# A helical minibinder for a Staphylococcus aureus HsdR domain protein

The target is the type I restriction enzyme HsdR N-terminal domain-containing protein of Staphylococcus aureus.

Target sequence: MSNIKTTLETSVGLEKDNDKLFDYITELEIQNTPENREAKVVIEERLHKEYKYELDQMTPEYGIQKGSVRIGHADVVIFHDSKDKSQENIKIIVECKRKNRRDGIEQLKTYLAGCESAEYGVWFNGEDIVYIKRLKKAPHWKTVFNIPRNGENLGLPEKKFTISGYRIS

Starting minibinder: HPILDALDGIIATLRELARQQSEINQQHSEEQAELRRQGRAGPAQEQRFKEQNEEDLDIQGAIRFAFPAVKKAKREVEAAL

Computed backbone of the complex, before any changes:
Amino acid sequence: MSNIKTTLETSVGLEKDNDKLFDYITELEIQNTPENREAKVVIEERLHKEYKYELDQMTPEYGIQKGSVRIGHADVVIFHDSKDKSQENIKIIVECKRKNRRDGIEQLKTYLAGCESAEYGVWFNGEDIVYIKRLKKAPHWKTVFNIPRNGENLGLPEKKFTISGYRIS
Amino acid sequence: HPILDALDGIIATLRELARQQSEINQQHSEEQAELRRQGRAGPAQEQRFKEQNEEDLDIQGAIRFAFPAVKKAKREVEAAL
Repeated sequence: MSNIKTTLETSVGLEKDNDKLFDYITELEIQNTPENREAKVVIEERLHKEYKYELDQMTPEYGIQKGSVRIGHADVVIFHDSKDKSQENIKIIVECKRKNRRDGIEQLKTYLAGCESAEYGVWFNGEDIVYIKRLKKAPHWKTVFNIPRNGENLGLPEKKFTISGYRIS
Repeated sequence: HPILDALDGIIATLRELARQQSEINQQHSEEQAELRRQGRAGPAQEQRFKEQNEEDLDIQGAIRFAFPAVKKAKREVEAAL
């Protein structure tokens, strides 16, 4: 009992009431569901502490649009940088499930298809993790071994910028 | 300090709204589960559940989007003082 509580408090960096759960990114109270407790908060902390993405670079519960229609809410999004938190600047989309669930990767791909700037998707259920990467021809996705850490070289951003007098067709 | 007091008030309000919205989401989930258990969740009712859940997520997302922005504004004001 006490060891579990101490581990959770250290792992999430929050003081916890027995029934309360706080989001890692925003520190706001969230429902204490298995998905939130065992997947969402865990992957948020990992993305910050292990992958070095900044807290203000990430937003939980982001509404994904396709045209004028909301198609759902991503559990976490990471932007290319914190200066532009629009859907057009999303780099990574994260979908979480509770343990023993294996569904949700198609939903993740649907979100990624609506976000042209997104380069990676992460699916996490508290035990298993799947990384997918956008391929050059849209909208193709491939399972990969990992996602980049913050600041890792992703090559020239040719899809987002036109270099004067130089284009790839 | 009046600007910082105002920002602290907004932060406290957003925290309370997040707490209240979390309770509402939980209540709606429980009501939906009860209707399903009673066999009262046909296709029309399932569509209403979906719409209710989307509205709840929209409010939750708006609060979670706004809260870091207000905290950032407070940090910027503090740095300017």

Nothing here has been assayed: all structures and effects on binding are a model's predictions.

## The first helix and the target loop

The first variant puts leucine in place of Arg15, which lies in the binder's first helix and rests against Leu28 in a target loop. Predicted affinity registers a drop, so the starting design remains the baseline, the design on which each variant is built and judged. The model finds no reliable placement for the variant. Leucine may lack the reach of arginine's long side chain.

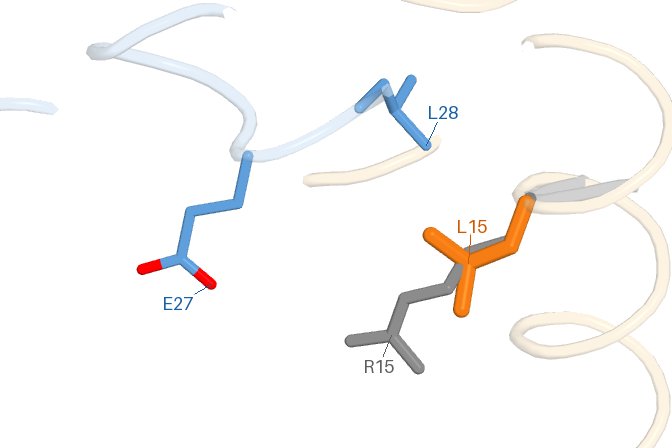
Leucine (orange) in place of Arg15 (gray), overlaid on the baseline pose, with target Glu27 and Leu28 in blue. These views use one predicted model apiece and draw its polar contacts as dashes; the text goes by what most predictions agree on, which may be fewer bonds.

Binder Asn25 lies against target Gln31, further along the loop. If we introduce leucine in its place, we can expect looser binding. The new contacts are uncertain, but a hydrocarbon is plausibly a poorer neighbour for glutamine's amide.

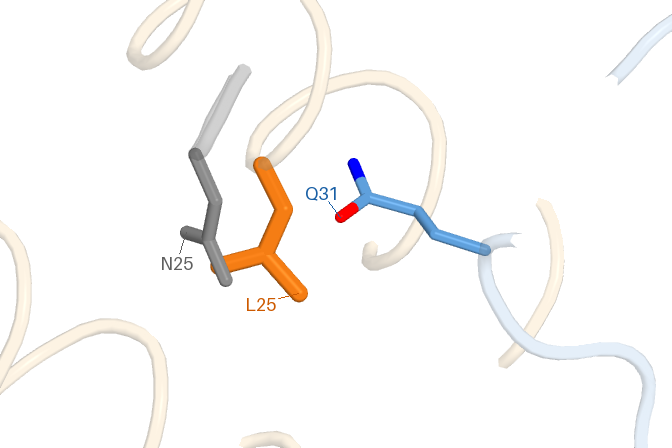
Leucine in place of Asn25, beside target Gln31.

The next variant combines leucine in place of Arg15, beside target Leu28, with phenylalanine in place of Gln26, which hydrogen-bonds to target Gln31. Think of the pair as a predicted downgrade to binding. No dependable pose emerges. Phenylalanine cannot keep the hydrogen bond, but Leu15 is already unfavourable alone, so the ring's share is unknown.

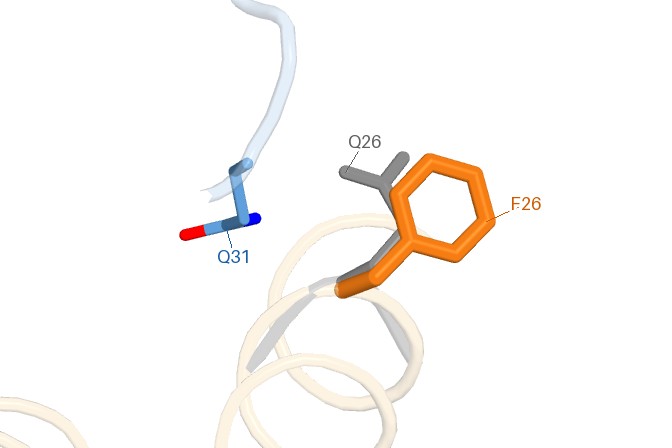
Phenylalanine in place of Gln26, overlaid on the baseline pose near target Gln31.

## Contacts along both helices

In the second helix, methionine goes in place of Leu57, which leans on His73 in a target strand. The model flags a possible loss of affinity and leaves the binding geometry unsettled. A flexible, unbranched chain may fit the histidine ring less well than compact leucine.

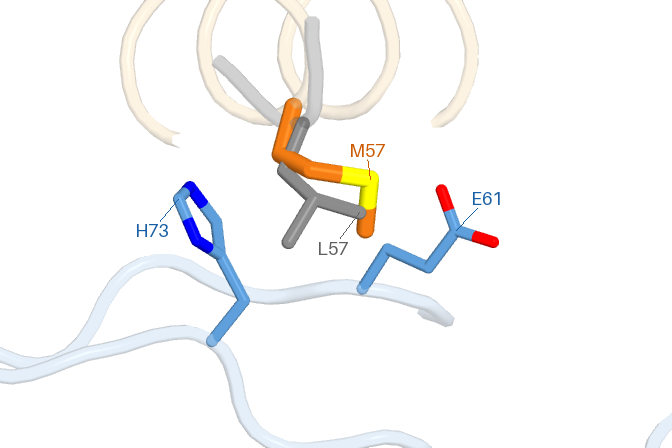
Methionine in place of Leu57, near target Glu61 and His73.

Further along that helix, leucine goes in place of Lys71, the salt-bridge partner of target Glu27. Owing to this substitution, the modelled interaction is undermined. The pose is uncertain, but leaving the glutamate without its countercharge is a likely cost.

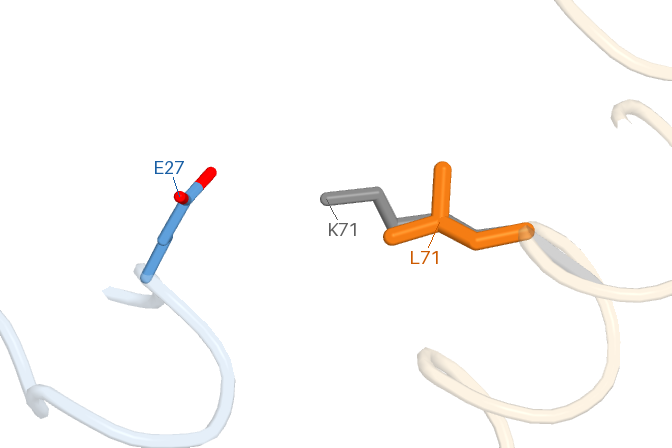
Leucine in place of Lys71, overlaid on the baseline pose near target Glu27.

Another variant has alanine in place of Ser22, which hydrogen-bonds to the backbone of target Gln31, and phenylalanine in place of Ile63, which grazes target Leu28. According to the structural model, the pair decreases binding. No trustworthy complex results, and either the missing hydroxyl or the added bulk could be responsible.

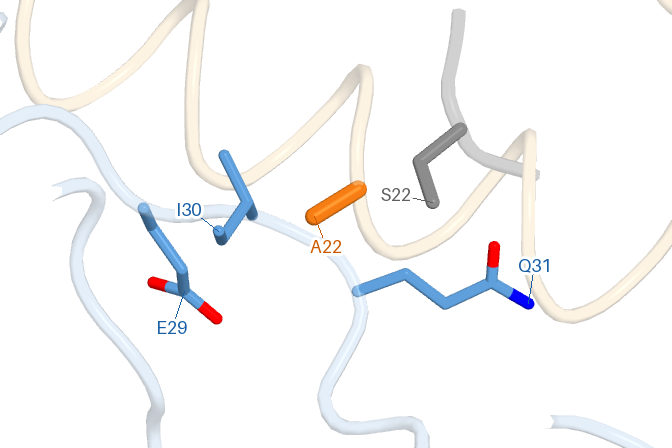
Alanine in place of Ser22, beside target Glu29, Ile30 and Gln31.

Tyrosine in place of Arg15 brings an aromatic ring to the position facing target Leu28. Computed affinity is marked down, with no clear pose. Since leucine also fares poorly here, arginine's length or its charge near this acidic loop may matter more than hydrophobicity.

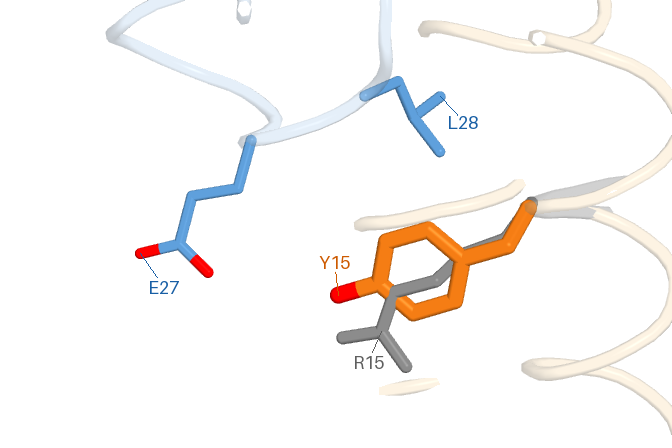
Tyrosine in place of Arg15, overlaid on the baseline pose near target Glu27 and Leu28.

Binder Pro68, in the second helix, sits against target Thr26. With aspartate in its place, what we see in the prediction is looser binding. The new contacts cannot be assigned, but a carboxylate is costly to shield from water and may be repelled by the loop's acidic residues.

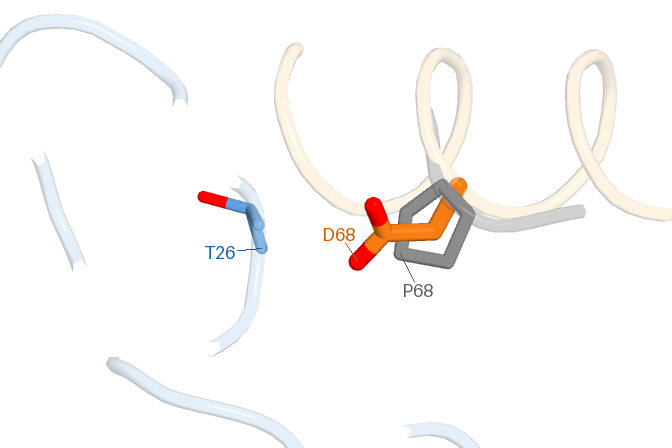
Aspartate in place of Pro68, overlaid on the baseline pose near target Thr26.

The same helix next takes proline in place of Glu54 and lysine in place of Gly61. The original residues only brush target His73 and Glu61, respectively. This combination amounts to a downgrade in predicted binding, and the model cannot seat it reliably. Proline may distort the helix, or lysine may need room that glycine does not.

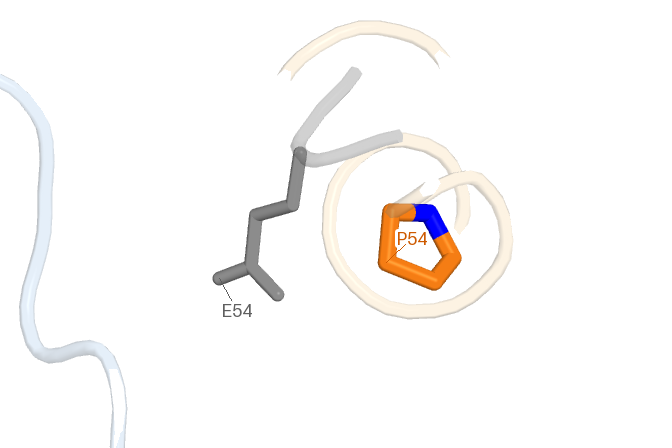
Proline in place of Glu54, overlaid on the baseline pose, with no target residue close enough to draw.

Lysine in place of Asn25 puts a charge at the position touching target Gln31. The prediction signals a possible affinity loss, without a settled pose. As both lysine and leucine fall short, a small polar side chain may suit this spot.

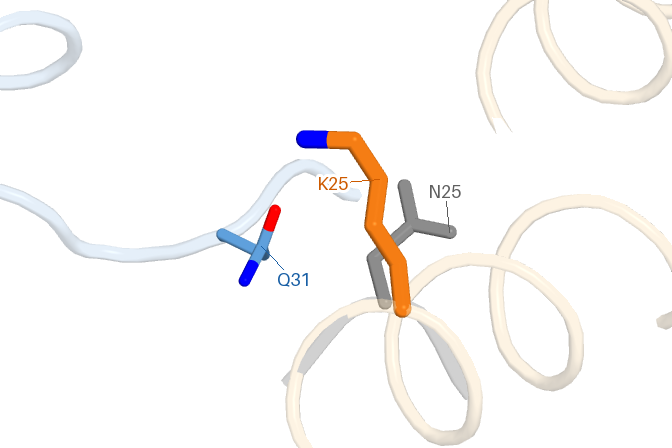
Lysine in place of Asn25, overlaid on the baseline pose near target Gln31.

## The loop and its neighbouring strands

Isoleucine in place of Arg64 comes together with leucine in place of Phe67. Arg64 contacts target Ile30, Pro60 and Glu61 and forms a salt bridge with that glutamate, but lies near the like charge of target Lys40. Phe67 covers target Thr26 and Leu28. With these substitutions, the predicted interaction is weakened and its geometry is unclear. Two shorter side chains may leave this surface poorly covered, though their effects cannot be separated.

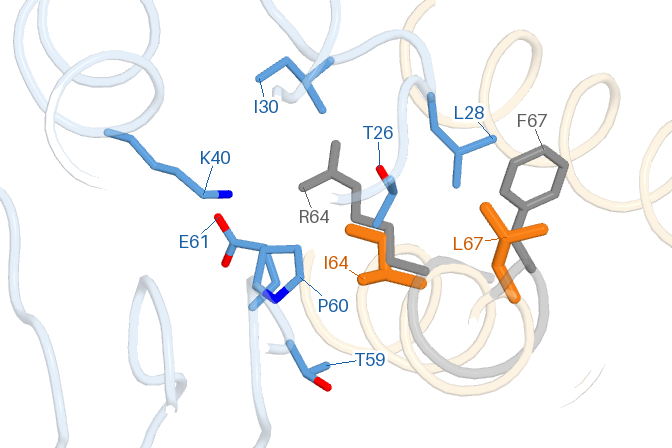
Isoleucine in place of Arg64 and leucine in place of Phe67, near target Thr26, Leu28, Ile30, Lys40, Pro60 and Glu61.

Threonine in place of Ser22 adds a methyl group to the residue that hydrogen-bonds to the backbone of target Gln31. The structural model predicts that this increases binding, and the variant becomes the baseline. Thr22 bonds instead to the backbone of target Glu29 and nestles against Glu29, Ile30 and Gln31. Elsewhere, binder Ser29 gains a hydrogen bond to target Gln31, and binder Gln60 meets target Glu61. Binder Arg64 gives up its packing against Glu61 and gains a bond to the Glu29 backbone. Threonine probably helps by filling space along the loop while keeping a hydroxyl for its backbone.

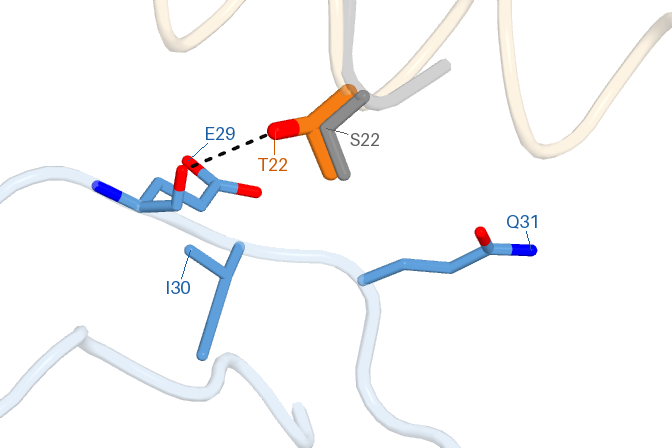
Threonine in place of Ser22, beside target Glu29, Ile30 and Gln31.

With Thr22 carried forward, threonine goes in place of Asn25 and aspartate in place of Glu54. In this baseline, Asn25 only skims target Gln31, while Glu54 hydrogen-bonds to target His73. Predicted affinity reads lower. Thr25 does settle against Gln31, but Asp54 scarcely reaches His73, probably because it is a carbon shorter. Binder Thr22, Ser29 and Gln60 also lose their respective contacts with target Ile30, Gln31 and Glu61, so the cost may be spread across the interface.

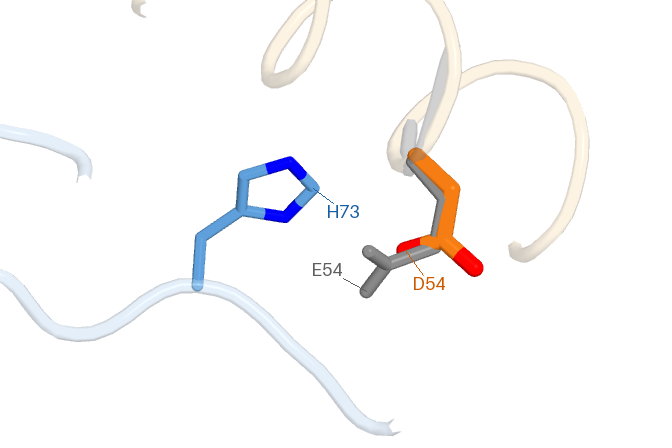
Aspartate in place of Glu54 near target His73, with the baseline binder overlaid on the new pose.

Binder Ser29 hydrogen-bonds to target Gln31, and binder Leu57 rests on target His73. If we introduce alanine in place of Ser29 and aspartate in place of Leu57, the expected result is looser binding. The binder adopts a different pose, in which Ala29 has no consistent partner and Asp57 forms a salt bridge with target Arg70. That ion pair apparently does not repay what is given up.

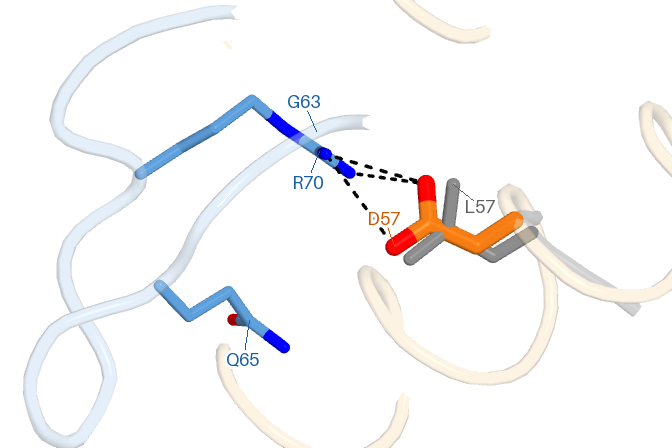
Aspartate in place of Leu57 near target Gly63, Gln65 and Arg70, with the baseline binder overlaid on the new pose.

## Packing around target Leu28, Glu61 and His73

Threonine goes in place of both Leu57, against target His73, and Phe67, against target Leu28. Think of this as a large downgrade to predicted binding. The model offers no convincing arrangement, perhaps because small polar side chains cannot replace the hydrophobic surface removed.

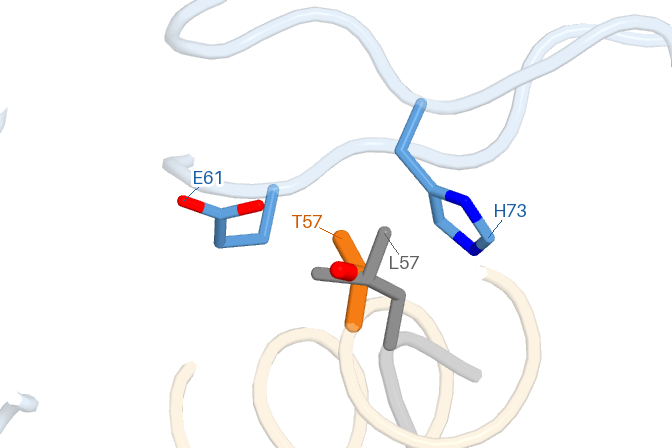
Threonine in place of Leu57, overlaid on the baseline pose near target Glu61 and His73.

The next variant has isoleucine in place of Ala18, which abuts target Leu28 from the first helix, and arginine in place of Gly61, in faint contact with target Glu61. The model flags a possible affinity loss, and a large one. No reliable pose is found. Either larger side chain might hold the helices away from the target.

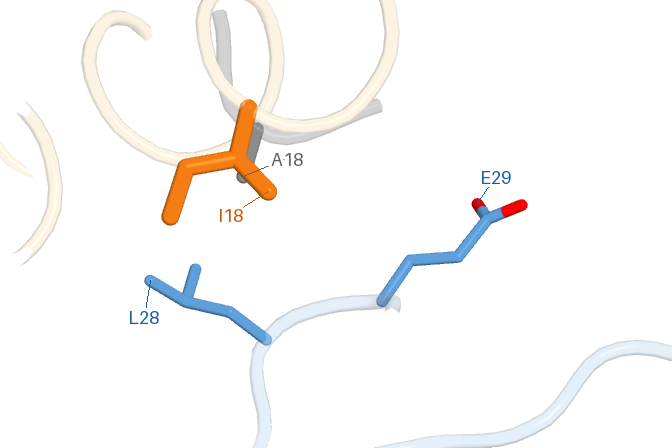
Isoleucine in place of Ala18, overlaid on the baseline pose near target Leu28 and Glu29.

Phenylalanine in place of Leu57 gives the position facing target His73 an aromatic ring. Due to this substitution alone, the modelled interaction is severely undermined, and its contacts are undefined. Taken with the methionine variant, this suggests that leucine's shape matters as well as its hydrophobicity.

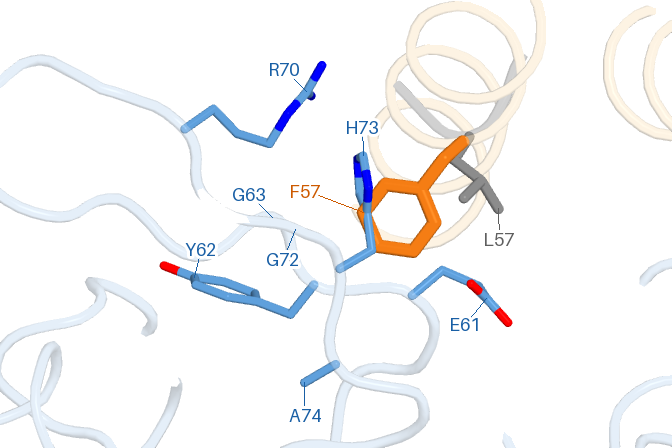
Phenylalanine in place of Leu57, overlaid on the baseline pose near target Glu61, Tyr62, Arg70 and His73.

Tryptophan in place of Ser29 is paired with methionine in place of Arg64. Ser29 hydrogen-bonds to target Gln31. Arg64 bonds to the backbone of target Glu29 and lies against target Ile30 and Pro60, close to Lys40. According to the structural model, the pair greatly increases predicted binding, and both substitutions are kept. Trp29 only grazes Gln31, whereas Met64 fits against target Asp23, Thr26, Pro60 and Glu61. Binder Gln60 loses its contact with Glu61. Flexible, neutral methionine may follow this surface while avoiding repulsion from Lys40, but neither substitution is tested alone, so the gain belongs to the pair.

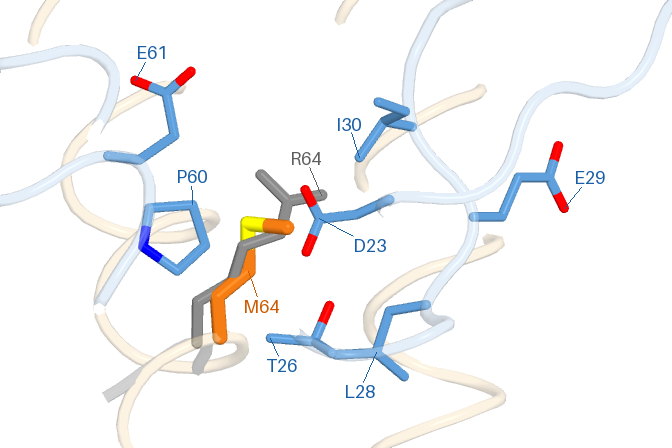
Methionine in place of Arg64, among target Asp23, Thr26, Ile30, Pro60 and Glu61.

## The interface as a whole

The best design carries Thr22, Trp29 and Met64. It is predicted to bind far better than the starting design, and its interface is modelled with confidence.

Final sequence: HPILDALDGIIATLRELARQQTEINQQHWEEQAELRRQGRAGPAQEQRFKEQNEEDLDIQGAIMFAFPAVKKAKREVEAAL

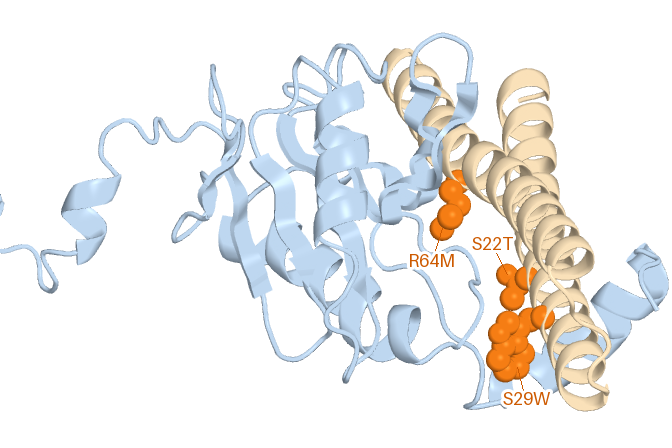
The final complex, with the target pale blue, the binder pale orange and the side chains that differ from the start as orange spheres.

The predictions favour a binder that follows the target loop from Thr26 to Gln31 closely. On the binder's first helix, this means long, charged Arg15 and small Ala18 against target Leu28, threonine at 22 for backbone bonding and packing, and polar Asn25 and Gln26 near target Gln31.

On the second helix, they favour leucine at 57 against target His73, with acidic Glu54 and Asp58 bonding to that histidine and Asp58 pairing with target Arg70. Nonpolar Phe65, Phe67 and Pro68 meet target Lys85, Leu28 and Thr26, respectively, and Lys71 balances target Glu27. Methionine at 64, spanning loop and strand, is favoured in company with tryptophan at 29.

The predictions argue against swapping polar residues for leucine at binder positions 15, 25 and 71, reshaping Leu57, or placing an acid at 68. Less certainly, because the evidence comes from paired substitutions, they also discourage bulk at 18 and 61, proline or a shorter acid at 54, and a smaller side chain at 67.